Client: The target is a retroviral-like aspartic protease: MARILRDIVINGRKVKALFDTGSARSYVLEELVKDAPRIGVKPYVVGLGGRMITVTEECILRGEIEGLEFTVKAIPVDRLGRIDGHEVGIIIGATAMEEWEIRIDMAKAEIDLTGLKRREFIEF

The starting antibody Fv, numbered sequentially along each chain, is: VH: QVQLVQSGAEVKKPGASVKVSCKAFGYIFIVYPIHWVRQAPGQGLEWVGWIVPAPRYIRYAQKFQGRVTMTRDTSISTAYMELSRLRSDDTAVYYCARSLNPTDPGKFGYWGQGTMVTVSS VL: DIQMTQSPSSVSASVGDRVTIACQASQSIDGYVNWYQQRPGKAPQLLIYKSSKLHSGVPSRFSGSGSGTDFTLTINSLQPEDFATYYCQQDYNDTGTFGGGTKLEIK

Predicted starting complex, target first:
């Protein structure tokens, strides 16, 4: 399981994002997406940060890392906690990272955006 | 409007069990966790545990582990707390409380009226 | 388990006074403190959540502050209906630990 904290942009705001291969799902602070359209879902329960929460809706948001855009389906939540003194605004899970070919180089503690860059140049 | 209506007062002997009900109105029952909190006469609030109705998830305070059972019946929007092997120091008002938000369940936004349970010889 | 210590255990005050109630956590809890008011014979009611945010319908004379381990509830210009018992409660983890309570009595 690999995790890395990076700045991304959501709705014009700089946000601390935790890229986490140990989380299948993505999560975002409610305050960052309070005006975003929501899709109602059949209620389900997930563990998040040692707490059990009930999910009733999801949203789709656009993120930008180092000028490169991606989209993620995320669960709006009231808290995500702190990592290294920084309040986490969003967790980017394995499903989103696989879709957009965003990878973590654990040996160098770096994020690999090579796959995301290739997607930008595939247009016809 | 959200409302939690609890069962009536109970008088029990030591060693017996009591089962308190909490019927929910005005919201979708399975979406919100239900907490149980008790208060002995003249004392503070004490968290007993909680239940998430669907899927069913339960956590008890360690003090009550082995004596408390929390259940629910989703067809009638009702949560239950059963406390067994009652002692005199279990005499208290027992409250059910609903979480304010499903995604942040530790804030007790709505409370039942309370159920007095008296344990005496 | 996270312990919540409230002080004072009781306070006497007059209508119009400013009252401050303290709550200390046994570890840092990142501002995850809620405050409840309980009038005699009634269920508790949520006043403040996440250290400083007023719950809907709570008068602005109530305020909360603090972070880390030390938290306060302040009531400005005390009103007759404010004479009650006040509880802090942590929701940093899945266990909803309460402080011992502070009884606010009319002088």
């Amino acid at each position: 399981m690999a995790r890395i904290l990076r700045d991304i942009v959501i709705n014009g705001r700089k946000v601390k994002a935790l890229f986490d291969t140990g989380s299948a799902r993505s999560y975002v602070l409610e305050e960052l997406v309070k005006d975003a359209p929501r899709i109602g879902v059949k209620p389900y329960v997930v563990g998040l940060g040692g707490r059990m929460i009930t999910v009733t809706e999801e949203c789709i948001l656009r993120g930008e890392i180092e000028g490169l855009e991606f989209t993620v389906k995320a669960i709006p939540v009231d808290r995500l906690g702190r990592i290294d003194g920084h309040e986490v605004g969003i967790i980017i899970g394995a499903t989103a990272m696989e879709e957009w070919e965003i990878r973590i180089d654990m040996a160098k503690a770096e994020i690999d955006l090579t796959g995301l860059k290739r997607r930008e140049f595939i247009e016809f | 409007q959200v409302q939690l209506v609890q069962s009536g007062a109970e008088v029990k002997k030591p060693g017996a069990s009591v089962k308190v009900s909490c019927k929910a109105f005005g919201y979708i029952f399975i979406v919100y966790p239900i907490h149980w909190v008790r208060q002995a006469p003249g004392q503070g609030l004490e968290w007993v545990g909680w239940i998430v109705p669907a899927p069913r998830y339960i956590r008890y305070a360690q003090k009550f582990q082995g004596r408390v059972t929390m259940t629910r019946d989703t067809s009638i929007s009702t949560a239950y707390m059963e406390l067994s092997r009652l002692r005199s120091d279990d005499t208290a008002v027992y409250y059910c409380a609903r979480s304010l938000n499903p995604t942040d369940p530790g804030k007790f936004g709505y409370w039942g009226q309370g159920t007095m349970v008296t344990v005496s010889s | 388990d996270i312990q919540m210590t409230q002080s004072p255990s009781s306070v006497s005050a007059s209508v119009g006074d400013r009252v401050t109630i303290a709550c200390q956590a046994s570890q840092s809890i990142d501002g995850y403190v809620n405050w409840y008011q309980q009038r005699p014979g009634k269920a508790p009611q949520l006043l403040i959540y996440k250290s400083s945010k007023l719950h809907s319908g709570v008068p602005s004379r109530f305020s909360g502050s603090g972070s880390g381990t030390d938290f306060t509830l302040t009531i400005n210009s005390l009103q007759p209906e404010d004479f009650a018992t006040y509880y802090c409660q942590q929701d940093y983890n899945d266990t909803g630990t309460f402080g011992g309570g502070t009884k606010l009595e009319i002088k």

Consultant: Every structure and binding outcome here is a computed prediction, and none is measured.

Client: The first mutant is VH P55I + VH Y57A + VL Y92N. In CDR-H2, P55 rests on target Y44 and V45, and Y57 on target M52. VL Y92 grazes target R51 and R79. Is it predicted to bind less or more avidly than the start?

Consultant: Less avidly. No reliable pose emerges, but shrinking VH Y57 may remove useful cover from target M52.

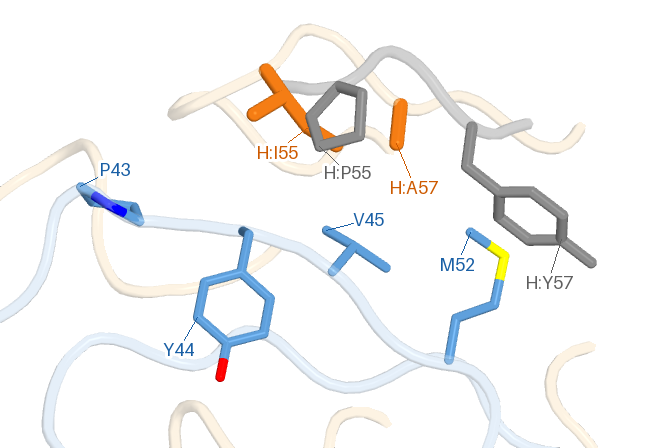
VH P55I + VH Y57A beside target P43, Y44, V45 and M52, with old side chains gray, new ones orange and target residues blue. These views use one predicted model apiece and draw its polar contacts as dashes; only those that persist from model to model count as bonds in the text.

Client: Next is VH D104G + VH P105A + VL Y32A. In CDR-H3, D104 forms salt bridges with target R51 and R79 but lies against like-charged D78, while P105 skims target R51 to I53. VL Y32 leans on target R79. Claim: this mutant and the start bind about equally. True or false?

Consultant: False; it is predicted to bind worse. Its placement is uncertain, though losing the charge and loosening the loop could both hurt.

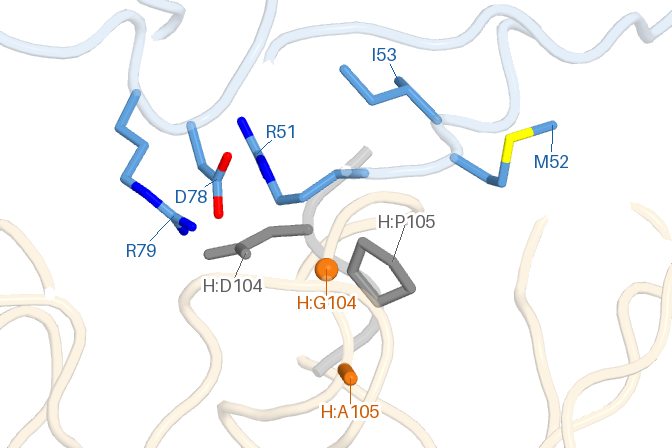
VH D104G + VH P105A near target R51, M52, I53, D78 and R79.

Client: VH K107 in CDR-H3 sits near the similarly positive target R79, and VL K53 in CDR-L2 has no stable partner. True or false: VH K107R + VL K53R strengthens binding.

Consultant: False; predicted binding gets weaker. Both edits preserve charge, and there is no dependable structure to explain the loss.

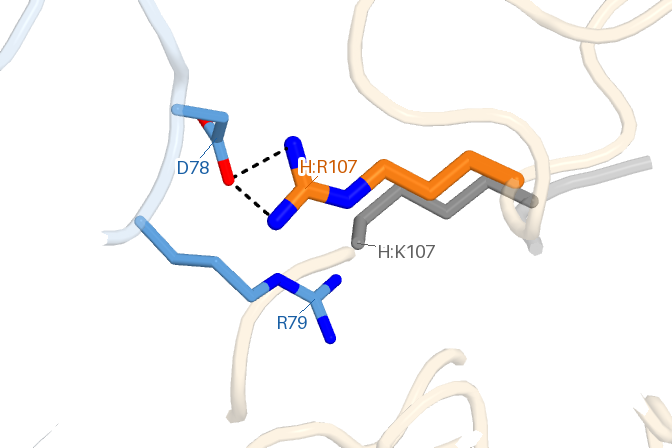
VH K107R beside target D78 and R79.

Client: What happens to binding with VH K107R + VL Y92E, changing that same lysine and the CDR-L3 tyrosine that brushes target R51 and R79?

Consultant: It likely goes down. The geometry is unresolved. VH K107R is common to both of these losses, but never appears alone.

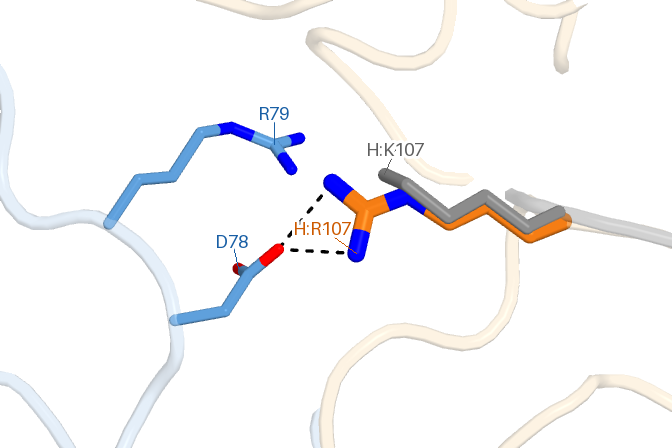
VH K107R in this mutant, with target D78 and R79.

Client: What's the likely effect of VH A54L + VH P55N + VL K53R? Of the three old residues, only VH P55 holds steady contacts, with target Y44 and V45.

Consultant: Likely a large gain in binding, and this becomes the working design. In CDR-H2, L54 now covers target P43, Y44 and V45, while N55 keeps the V45 contact. VL R53 just reaches target E31. Elsewhere, VH V31 picks up target T54, and VH T103 picks up target V77. Leucine burying a nonpolar patch beyond alanine's reach is a plausible cause, although the edits are not separated.

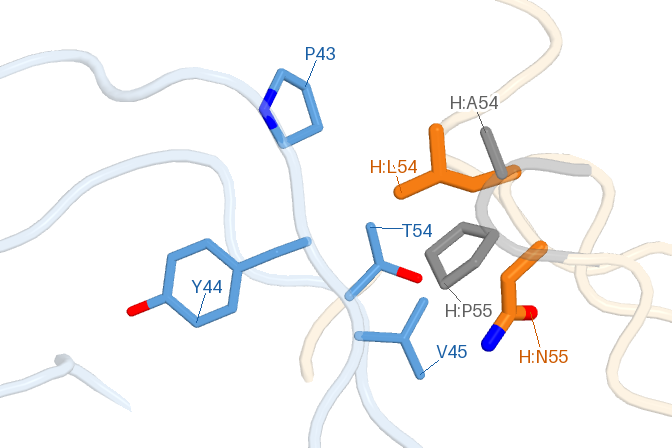
VH A54L + VH P55N with target P43, Y44, V45 and T54.

Client: Now take VH N55I + VH T103D + VL Y32Q. VH N55 touches target V45, VH T103 meets target V77 and hydrogen-bonds to D78, and VL Y32 lies against target R79. Does it bind less or more avidly than the working design?

Consultant: Far less avidly, by prediction. No trustworthy pose results, but an aspartate beside target D78 would invite repulsion.

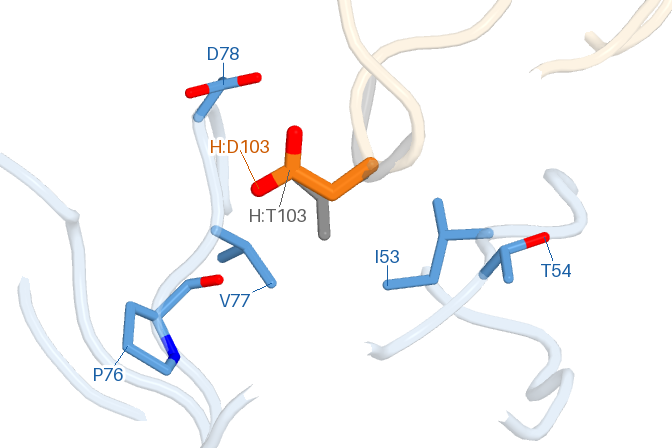
VH T103D, laid onto the earlier pose, near target I53, V77 and D78.

Client: VH P105 lightly touches target R51 to I53, and VL D94 in CDR-L3 grazes target G50 and R51. Claim: VH P105T + VL D94E binds about as well as the working design. True or false?

Consultant: False; it is expected to bind better, and both edits carry forward. VH T105 hydrogen-bonds to target R51, while VL E94 lies along that arginine and bonds to the target M52 backbone. A new hydroxyl and a longer acid probably suit this polar spot. Salt bridges also appear from VH K107 to target D78 and from VL D30 to target R82, though VH N101 loses its bond to target D78.

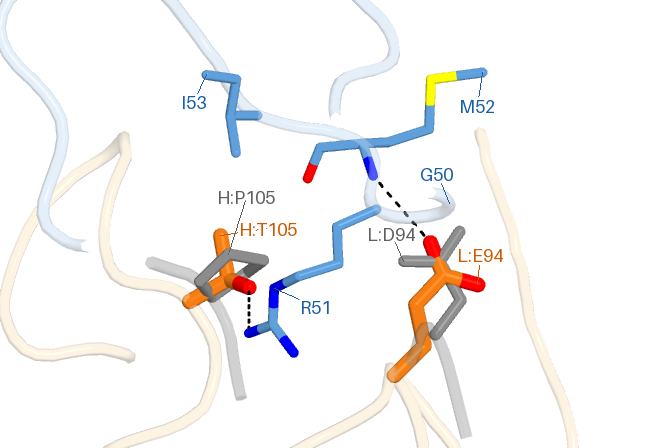
VH P105T + VL D94E around target G50, R51, M52 and I53.

Client: VH Y57 rests on target M52, and VL N93 in CDR-L3 makes a backbone hydrogen bond to target R51. True or false: VH Y57I + VL N93T strengthens binding.

Consultant: False; computed binding gets much weaker, with no settled pose. Isoleucine may be a poor substitute for a flat ring against methionine, or threonine may disturb the VL loop.

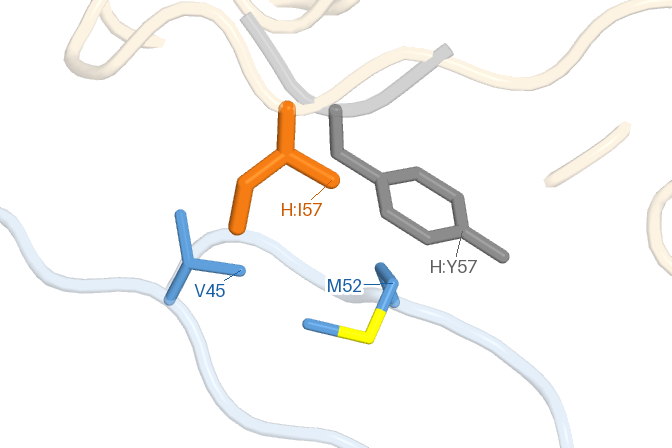
VH Y57I near target V45 and M52.

Client: What happens with VH Y57E + VL Y32E, replacing the tyrosines on target M52 and R79, respectively?

Consultant: Binding likely goes down sharply. Both glutamates keep those contacts, and VL E32 in CDR-L1 even gains a salt bridge to target R79. However, target R51 loses its bonds to VH T105, VL D91 and VL N93. The new charge pair apparently cannot repay the loss of that network and the aromatic rings.

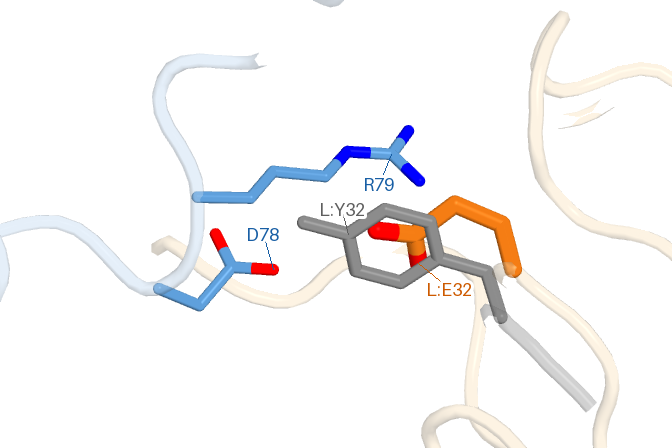
VL Y32E beside target D78 and R79.

Client: VH N55 contacts target V45, and VH D104 presses against the acidic target D78. What's the likely effect of VH N55M + VH D104M?

Consultant: Likely a large loss in binding. Removing a like-charge pairing sounds helpful, and without a credible pose the loss remains unexplained.

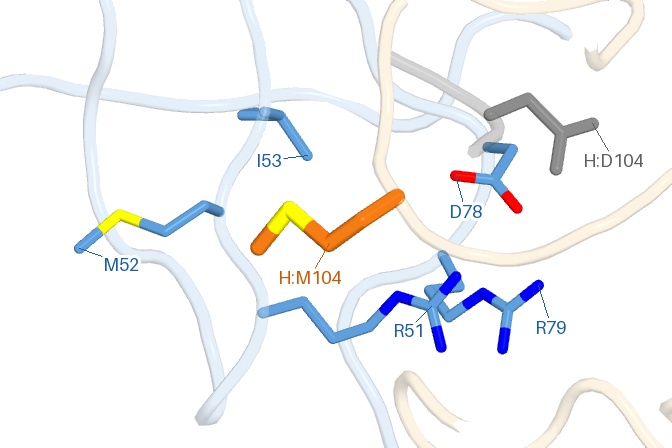
VH D104M, laid onto the earlier pose, near target R51, D78 and R79.

Client: VH L54 covers target P43 to V45, and VL D30 in CDR-L1 pairs with target R82. Does VH L54E + VL D30L bind less or more avidly?

Consultant: Much less avidly, as modelled. The new contacts are uncertain, but putting charge on a nonpolar patch and removing a salt bridge could each be costly.

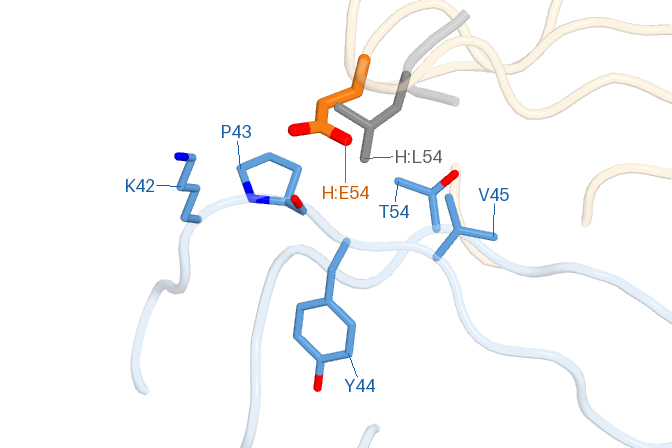
VH L54E near target K42, P43, Y44 and V45.

Client: VH V52 in CDR-H2 only skims target V45 and T54, and VH N101 in CDR-H3 has no lasting contact. Claim: VH V52I + VH N101T leaves binding about equal. True or false?

Consultant: False; the mutant is predicted to bind better and becomes the working design. VH I52 nestles against target V45 and M52, while VH T101 still lacks a steady partner. Isoleucine's extra carbon plausibly fills a gap, though an indirect effect of the threonine remains possible.

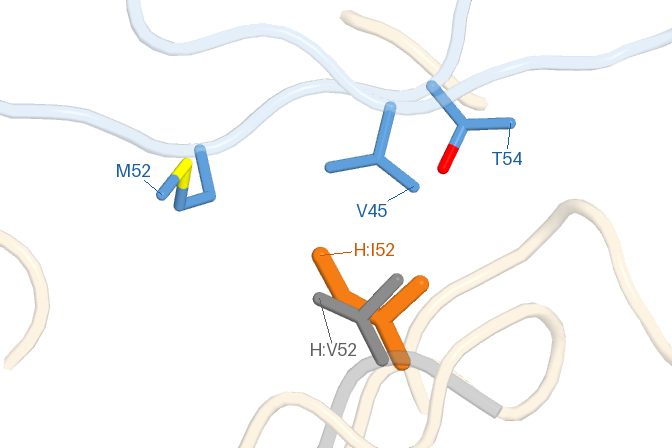
VH V52I with target V45, M52 and T54.

Client: VH Y57 lies on target M52, VH K107 is near target R79, and VL N93 has its backbone bond to target R51. True or false: VH Y57F + VH K107N + VL N93E strengthens binding.

Consultant: False; expected binding gets weaker. VH F57 and VL E93 retain those contacts, while VH N107 has no stable one. CDR-H3 gains hydrogen bonds to target D78, but VH T105 lets go of target R51, and VL E94 of both R51 and M52. That seems a poor trade.

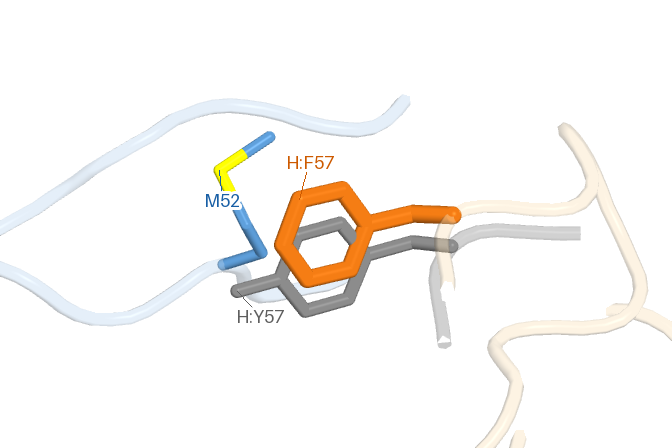
VH Y57F against target M52.

Client: What happens with VH Y57K + VH D104I, whose old side chains rest on target M52 and D78?

Consultant: Binding likely drops steeply. No clear arrangement emerges, but the mutant loses an aromatic contact and becomes more positive, which may suit the target's arginines poorly.

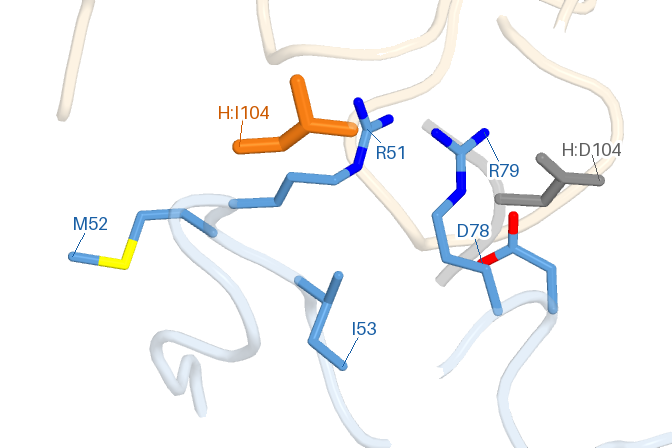
VH D104I, laid onto the earlier pose, near target R51, D78 and R79.

Client: With those same starting contacts, what's the likely effect of VH Y57I + VH D104H?

Consultant: Likely a large loss in binding. The pose shifts, with VH H104 settling on target R51 and M52 and bonding to the latter's backbone. VH I57 has no steady contact, VH V31 leaves target P43 and T54, and VH I52 leaves target V45. The lost packing probably outweighs the new bonds.

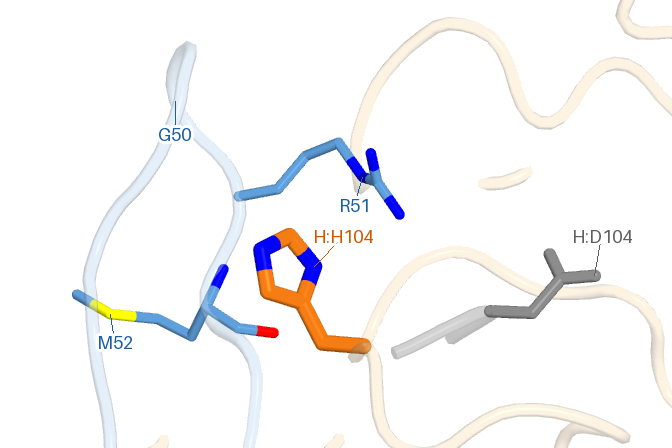
VH D104H with target G50, R51 and M52, the old binder laid onto the new pose.

Client: Consider VH D104H + VL R53K + VL Y92W. VH D104 abuts target D78, VL R53 forms a salt bridge with target E31, and VL Y92 makes a backbone bond to target R51. Does it bind less or more avidly?

Consultant: Far less avidly, the prediction says. VH H104 again engages target R51 and M52, VL K53 loses the bridge, and VL W92 only grazes target R79. VH V31 and VH I52 shed the same contacts as before, which suggests the shared histidine is disruptive.

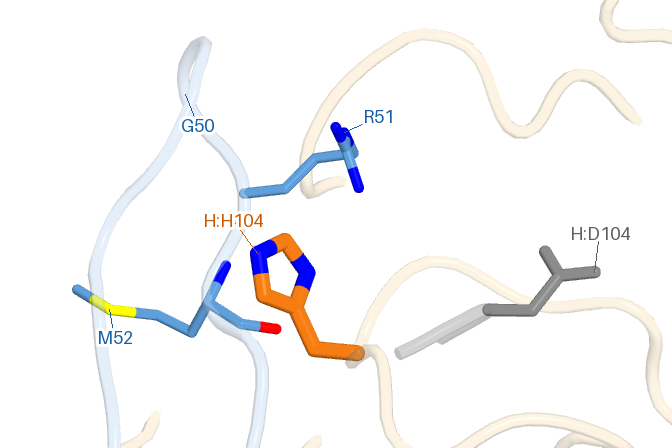
VH D104H in this mutant near target G50, R51 and M52, the old binder laid onto the new pose.

Client: Which design is best overall?

Consultant: The one carrying VH V52I + VH A54L + VH P55N + VH N101T + VH P105T + VL K53R + VL D94E, predicted to bind far better than the start: VH: QVQLVQSGAEVKKPGASVKVSCKAFGYIFIVYPIHWVRQAPGQGLEWVGWIIPLNRYIRYAQKFQGRVTMTRDTSISTAYMELSRLRSDDTAVYYCARSLTPTDTGKFGYWGQGTMVTVSS VL: DIQMTQSPSSVSASVGDRVTIACQASQSIDGYVNWYQQRPGKAPQLLIYKSSRLHSGVPSRFSGSGSGTDFTLTINSLQPEDFATYYCQQDYNETGTFGGGTKLEIK

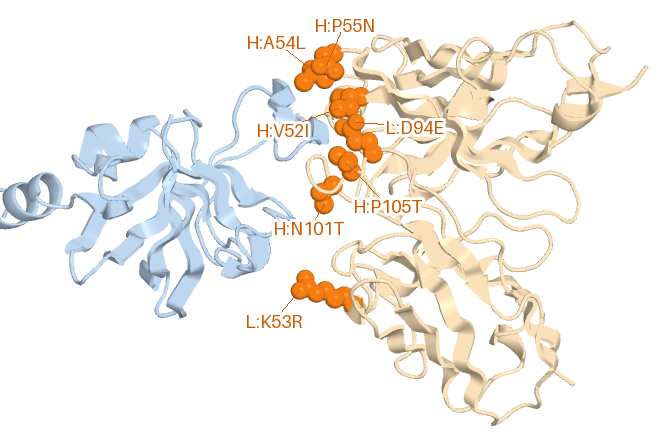
The final complex, with the target pale blue, the binder pale orange and changed side chains as orange spheres.

Client: What does this target want from a binder?

Consultant: The predictions favor nonpolar cover over target P43, Y44, V45 and M52, supplied by isoleucine at VH 52, leucine at VH 54 and tyrosine at VH 57. Alongside, VH V31 and VH P102 hold target T54 and T56, the proline adding a backbone bond to T54.

They also favor polar and acidic partners for the arginines. Target R51 is held by VH T105, VL D91, VL E94 and the CDR-L3 backbone, and target R79 by VL D91 and the ring of VL Y32.

They argue for keeping VH Y57, VH D104 and VL Y32, since every replacement fares worse, though always alongside other edits. Avoid adding charge to the nonpolar patch, and distrust any new bond that comes at the expense of that packing or the network around target R51.